The target is a bacterial SnoaL-like domain-containing protein.

Target sequence: MTHELSLEERVKRMEDVEAIKQLKATYARHLDDGYNPEGIASLFTEDGLWLIKGVGGEAKGRAGIKHHCRNLKEGIAWGQHNISSPLVTLSADGKRADATFYLVCLLTMASSPQKPEQEAFVLAGKYSDKLVKVGEQWLFEEITGTIDQSSPWTEGWVKAPFVKESW

Starting nanobody, numbered sequentially along the chain: EVQLVESGGGLVQPGGSLRLSCAASGSISSFGYMAWYRQAPGKGRELVAGITDSGYTRYADSVKGRFTISRDNAKNTLYLQMNSLRPEDTAVYYCAFSKNALVRGRGPDYWGQGTLVTVSS

Structure prediction before any mutation:
Amino acid sequence: MTHELSLEERVKRMEDVEAIKQLKATYARHLDDGYNPEGIASLFTEDGLWLIKGVGGEAKGRAGIKHHCRNLKEGIAWGQHNISSPLVTLSADGKRADATFYLVCLLTMASSPQKPEQEAFVLAGKYSDKLVKVGEQWLFEEITGTIDQSSPWTEGWVKAPFVKESW
Amino acid sequence: EVQLVESGGGLVQPGGSLRLSCAASGSISSFGYMAWYRQAPGKGRELVAGITDSGYTRYADSVKGRFTISRDNAKNTLYLQMNSLRPEDTAVYYCAFSKNALVRGRGPDYWGQGTLVTVSS
């Protein structure tokens, strides 16, 4: 006989999957609320890792994550992070998870002395995240983003594609 | 709030080498993107090399195999090792910084004052 989960165990696993989805949505809300350094850092374990592959930028630990948030918001006048298509895989003991998501992000890049006009960008990418349950709370151990396209809205990604290893 | 100061320029004979440095200060993020540009007299600025915080690099075709970009994140210092220099490498070299590498096609947010490199016999 294979192991059969009780009704209570099945409900708990469904609740955990939903909690992970809501944690990622909360992450997106903090990004869109001026990056909110305290809010974003609180979603990670103490030594959590935030990576963006092919672009650089690594933030390590809650202090590093807060610092990264403060720097990023200086260049973004407005953003909307639309996260979708969750695939959540719980570990057998229900204490760890892997989760993947798609991202479509709308950005208004702020003006600067070198660039007097604001610019609209569309960014498309993916997340591959690692999570751990601490007590009854899910936290990110790692958020890894991959950028597939980042292009001026008026040009699009065919004419102005994101070149991961060049410019 | 970012300041960039280049050094290491000078006069060198063809075939020689120079190492440029760029000291960065101010609000340098781990998400930043640093690059070297150059501008020859009467020409526009062109990208020479760029490097992300995590070490991904890009080079202009004209300098591949001769120039090496690197950065020391602990010191916030960008380097350009220039070997096998040619007269056409003569230009003012500028250090540049972009705060958000996600939209690097927008171009740099900050520039240094430049350092002159002259390759002449």

All structures and outcomes here came from computer prediction, not measurement, so real binding may differ.

## Round 1

S27K changed the nanobody's CDR1, while A101S, R104E and D109G changed CDR3. The starting parent had no reliable pose, so its contacts were unknown. The predicted effect was negative, and the variant's placement was equally uncertain.

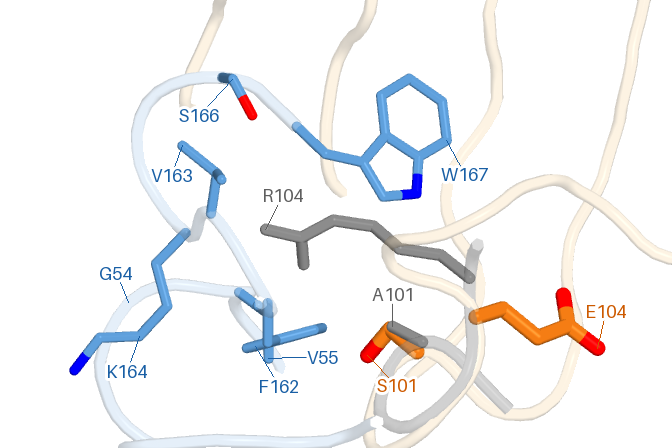
Binder mutations R104E and A101S with target V55, F162 and W167 (old side chains gray, new orange, target blue). The close-ups each come from a single predicted structure, whose polar contacts are dashed; the discussion ignores those that don't recur across predictions.

## Round 2

A35L in CDR1 was paired with R106V in CDR3, again without known contacts. Predicted affinity decreased. No dependable pose emerged to explain why.

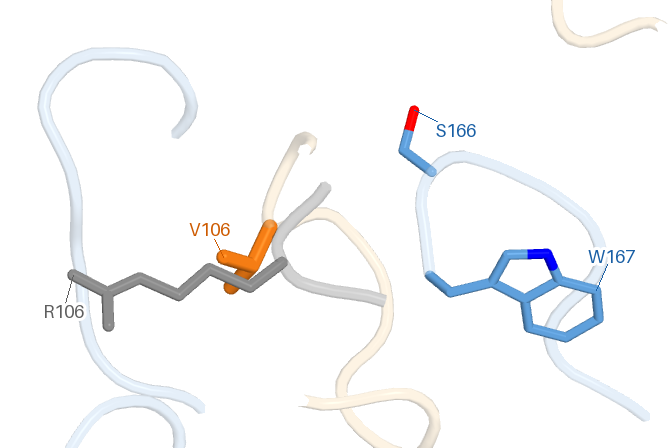
Binder R106V with target S166 and W167, the old binder overlaid on the new pose.

## Round 3

S54G in CDR2 and R104P in CDR3 came next, on the same unplaced parent. Predicted binding was essentially unchanged and the pose remained unresolved, so the parent was kept.

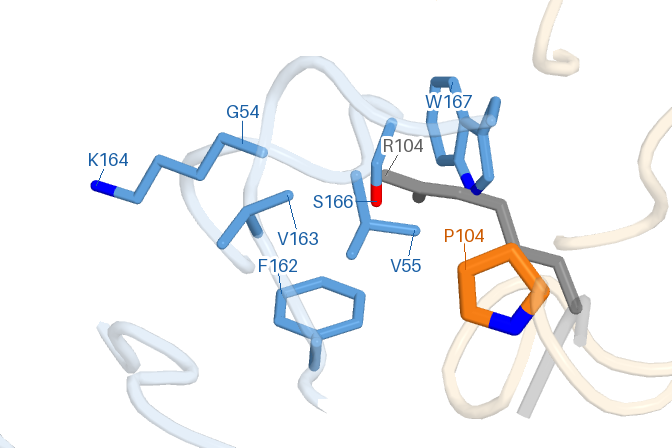
Binder R104P with target F162, V163 and W167.

## Round 4

I28L reshaped a CDR1 side chain and A101G removed a CDR3 methyl group, neither with established contacts. The pair was computed to be unfavorable, with no trustworthy structure to suggest a cause.

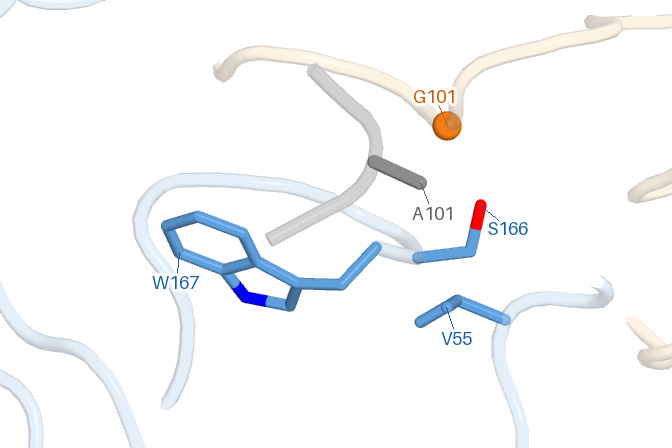
Binder A101G with target V55, S166 and W167.

## Round 5

F31N made an aromatic CDR1 position polar, and D109E lengthened a CDR3 acid. Their original partners were unknown. This variant was expected to be a weaker binder, and it too could not be placed.

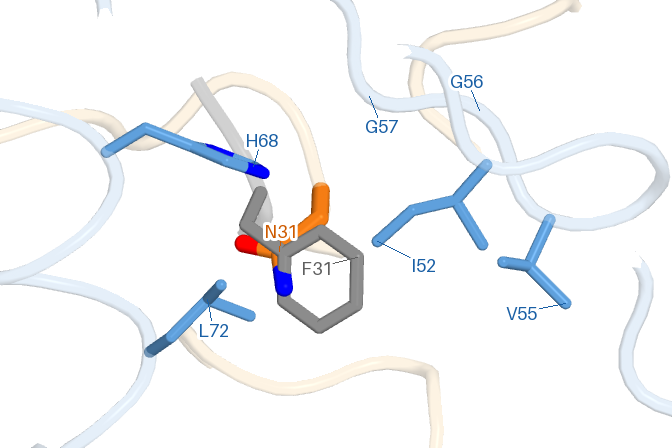
Binder F31N with target I52, V55 and L72.

## Round 6

D53S and R58N neutralized oppositely charged CDR2 residues in the still unplaced parent. Predicted affinity increased greatly, and this became the new parent.

A credible pose now appeared. Binder S53 had no consistent partner, and N58 only grazed target E165 and S166. Such sparse contacts did not explain the gain, though losing a charge or the arginine's bulk may have let CDR2 settle.

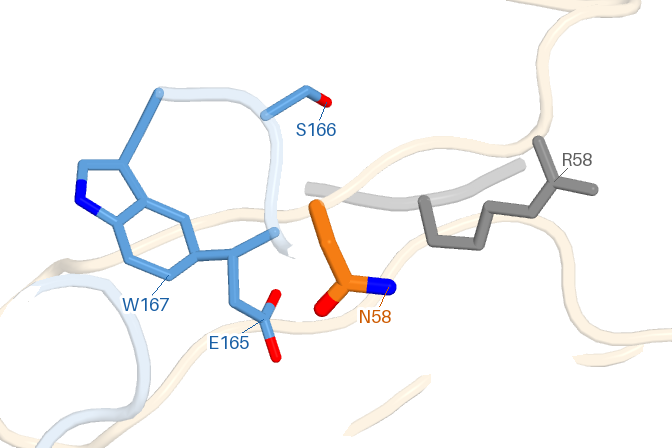
Binder R58N with target E165, S166 and W167.

## Round 7

S29T altered a CDR1 residue with no lasting contact, and S54G trimmed a CDR2 residue that brushed target G57 and E58. The predicted effect was negative.

Binder T29 packed against target N71, G54 skimmed target G56 and G57, and binder A101 leaned on target V55. Despite this added packing the parent stayed, for reasons the contacts left unclear.

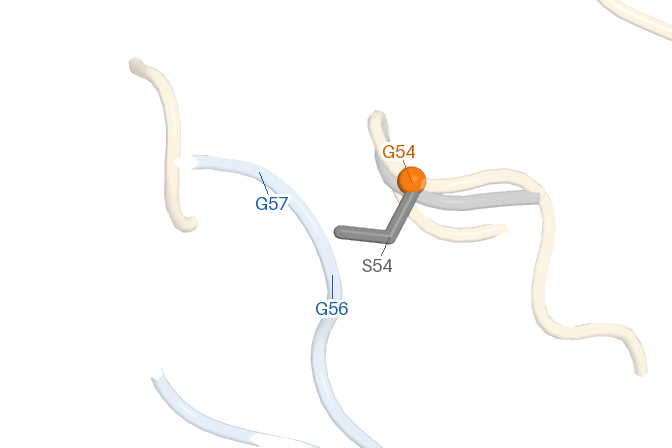
Binder S54G with target G56 and G57, the old binder overlaid on the new pose.

## Round 8

T57N in CDR2 accompanied N100I, A101G and L102D in CDR3. Binder T57 had lightly touched target E165 through W167, N100 target L72 and I76, and A101 target V55. Binder L102 had rested against target I52, V55 and I147, with its backbone hydrogen-bonded to target S150.

The set was predicted to weaken binding severely, and the pose became unreliable. Putting aspartate into a hydrophobic patch was a plausible cause, since burying a charge is costly, but it was not tested alone.

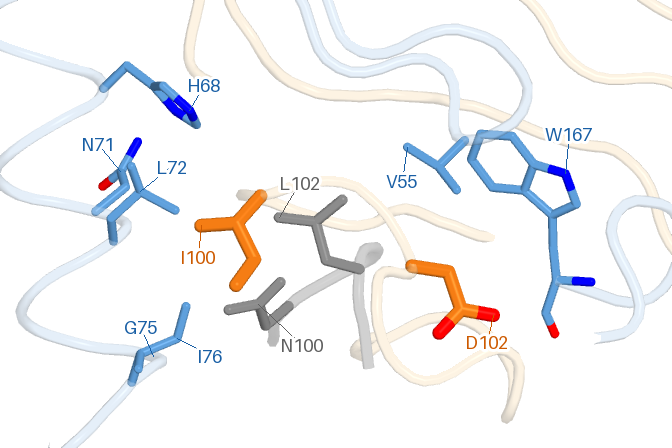
Binder L102D and N100I with target V55, L72 and I76.

## Round 9

R104Y and R106Y replaced the CDR3 arginines. Binder R104 had packed on target F162 and formed a salt bridge with E165. Binder R106 had lain against target M109, K115, E119 and F121, salt-bridging E119 and hydrogen-bonding to the A110 and E117 backbones.

Predicted affinity decreased sharply, and no convincing pose remained. Tyrosine can pack, but it probably could not replace arginine's charge and multiple hydrogen-bond donors.

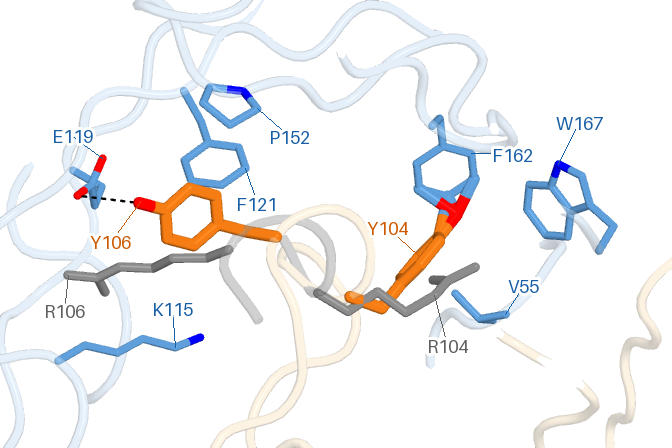
Binder R106Y and R104Y with target E119, F121 and F162.

## Round 10

F31I changed a CDR1 ring that had contacted target I52, G56, G57 and L72. S54Q extended the CDR2 serine beside target G57 and E58. The pair was computed to be favorable and was carried forward.

Binder I31 now nestled against target V55, N71 and L72, and Q54 against target G56. Binder N58 and A101 gained packing on target V163 and V55, respectively, while binder L102 left target I52. The smaller, branched isoleucine may have fitted this surface better, although the glutamine could share the credit.

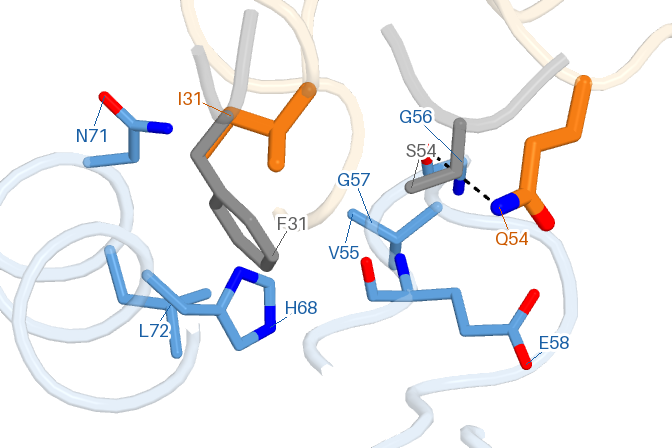
Binder F31I and S54Q with target V55, G56, N71 and L72.

## Round 11

G32D, G55R, Y59W and R104H spanned all the CDRs. Binder G32 and G55 had grazed target V55 and S166, respectively. The backbone of binder Y59 had bonded to target E165, and binder R104 had packed on target F162 while bonding to the V163 backbone.

The predicted effect was strongly negative. Binder H104 packed on target F162 and V163 without the hydrogen bond, R55 and W59 found no stable partners, and D32 just reached target G57. Binder I31 also lost target N71 and L72, and Q54 lost target G56. Side chains replacing the glycines may have displaced the loops.

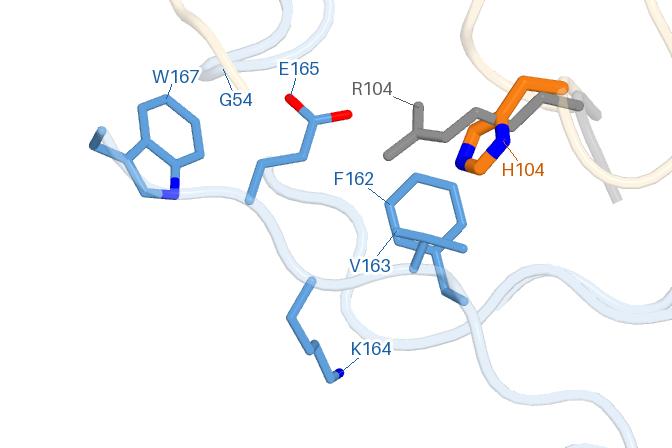
Binder R104H with target F162, V163 and E165.

## Round 12

Y56A removed a CDR2 ring that had rested on target W167. K99R replaced the CDR3 lysine salt-bridged to target E74. Together they were predicted to weaken binding.

Binder A56 packed on target G54, while R99 gave up the salt bridge for target G75 and the A110 backbone. Binder D109 gained a hydrogen bond to target S112, but both it and P108 lost their bonds to target K115. These lost polar links may have outweighed the additions.

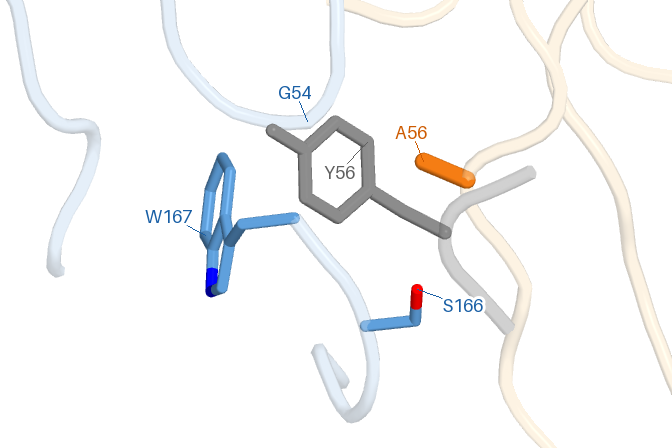
Binder Y56A with target G54, S166 and W167.

## Round 13

K99R was combined with R104P, changing the binder residues that had held target E74 and target F162 and V163, respectively. Predicted affinity decreased.

Binder R99 touched target E74 without a salt bridge and bonded to the target A110 and S111 backbones. Binder P104 kept target F162 but could not donate a hydrogen bond to V163. Binder R106 and P108 also lost bonds to target E117 and K115, respectively, suggesting a less securely held CDR3.

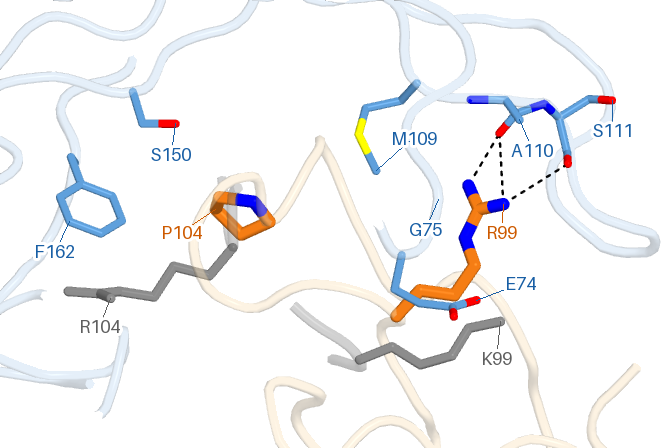
Binder R104P and K99R with target E74, A110 and F162.

## Round 14

S29N changed the unengaged CDR1 serine, and K99R again replaced the lysine paired with target E74. The result was expected to be a weaker binder.

Binder N29 brushed target N71 and E74, and binder L102 lost target L123. Once more R99 packed on target E74 without a salt bridge, hinting that positive charge alone was not enough and lysine's geometry mattered.

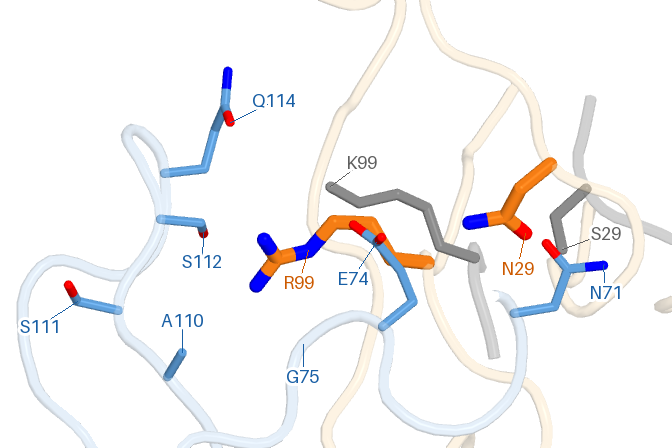
Binder K99R and S29N with target N71, E74 and A110.

## Round 15

Y56P replaced the CDR2 tyrosine on target W167. R106G stripped the CDR3 side chain that had engaged target M109, F121, E119 and nearby backbone. The pair was computed to be highly unfavorable, leaving no reliable pose.

As in round 9, losing binder R106 was a likely cause, though proline might also have distorted CDR2.

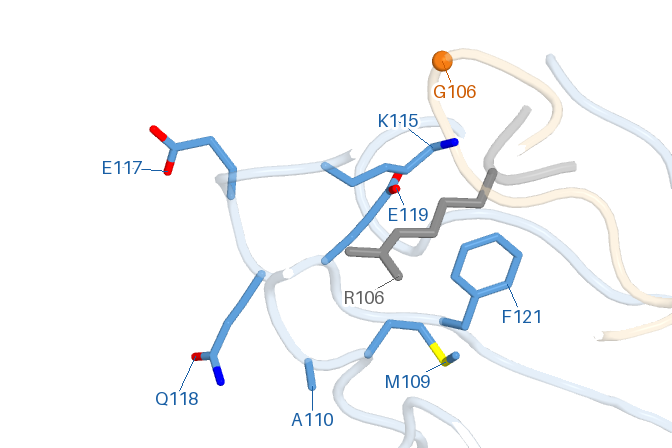
Binder R106G with target M109, E119 and F121, the variant overlaid on the parent's pose.

## Round 16

Q54G, K99R, R104P and G105Q were made together. Binder Q54 had contacted target G56, K99 target E74, and R104 target F162 and V163. Binder G105 had only skimmed target F121 and P152. The predicted effect was negative.

Binder Q105 packed on target F121, P152 and A160 and bonded to the A160 and P161 backbones, while binder G54 made a backbone bond with target V55. However, the salt bridge to target E74 and the hydrogen bond to target V163 were gone, perhaps costing more than the new contacts returned.

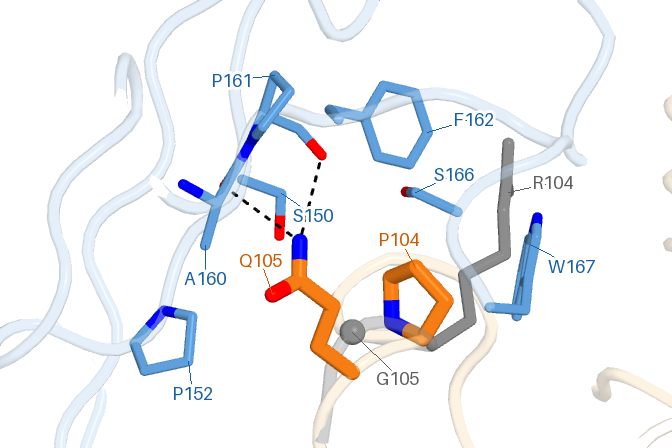
Binder G105Q and R104P with target P152, A160 and F162.

## Round 17

S29N in CDR1 joined Q54G, Y56A and T57A in CDR2. Binder S29 had lacked a regular partner, Q54 and Y56 had packed on target G56 and W167, respectively, and T57's backbone had bonded to target S166. The combination was predicted to strengthen binding and became the parent.

Binder N29 grazed target N71, and G54 grazed target V55 and G56. Binder A56 packed on target G54 and W167, and A57 kept the backbone bond. Binder T52 gained target W167 and the target G54 backbone, while binder S30 bonded to target G57.

Smaller CDR2 side chains probably allowed a closer approach. S29N, Q54G and Y56A had each previously failed alongside K99R, which pointed toward that mutation as the liability without proving it.

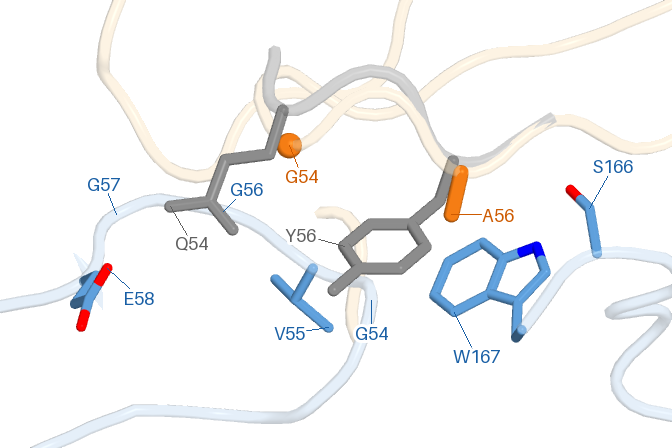
Binder Y56A and Q54G with target G54, G56 and W167.

## What the predictions favor

Round 17 gave the best design, with a confidently modelled interface and far stronger predicted binding than the start. It carried S29N, F31I, D53S, S54G, Y56A, T57A and R58N.

Final sequence: EVQLVESGGGLVQPGGSLRLSCAASGSINSIGYMAWYRQAPGKGRELVAGITSGGAANYADSVKGRFTISRDNAKNTLYLQMNSLRPEDTAVYYCAFSKNALVRGRGPDYWGQGTLVTVSS

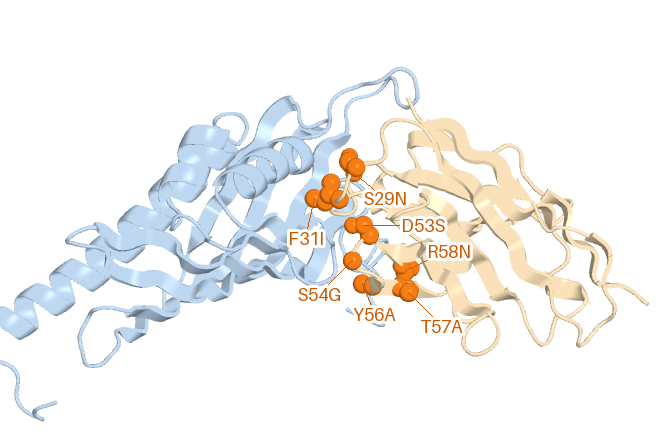
The final complex, with target pale blue, binder pale orange and side chains differing from the start as orange spheres.

The predictions favored leaving CDR3 intact. Binder R106 combined packing on target M109 and F121 with a salt bridge to target E119. Binder K99 and D109 paired with target E74 and K115, and binder R104 packed on target F162 while bonding to the V163 backbone. Hydrophobic binder L102 and V103 covered target I52, I147, M109 and F121.

Elsewhere, they favored a branched hydrophobic residue at binder position 31, against target V55 and L72. They also favored a compact, neutral CDR2 whose backbone could reach target E165 and S166, with framework K64 adding a salt bridge to E165.

The changes to avoid, though always tested in combination, were replacing binder R106 or R104, swapping K99 for arginine, charging position 102, and enlarging binder G32 or G55. Extra contacts did not appear to compensate for losing well-placed salt bridges and hydrogen bonds.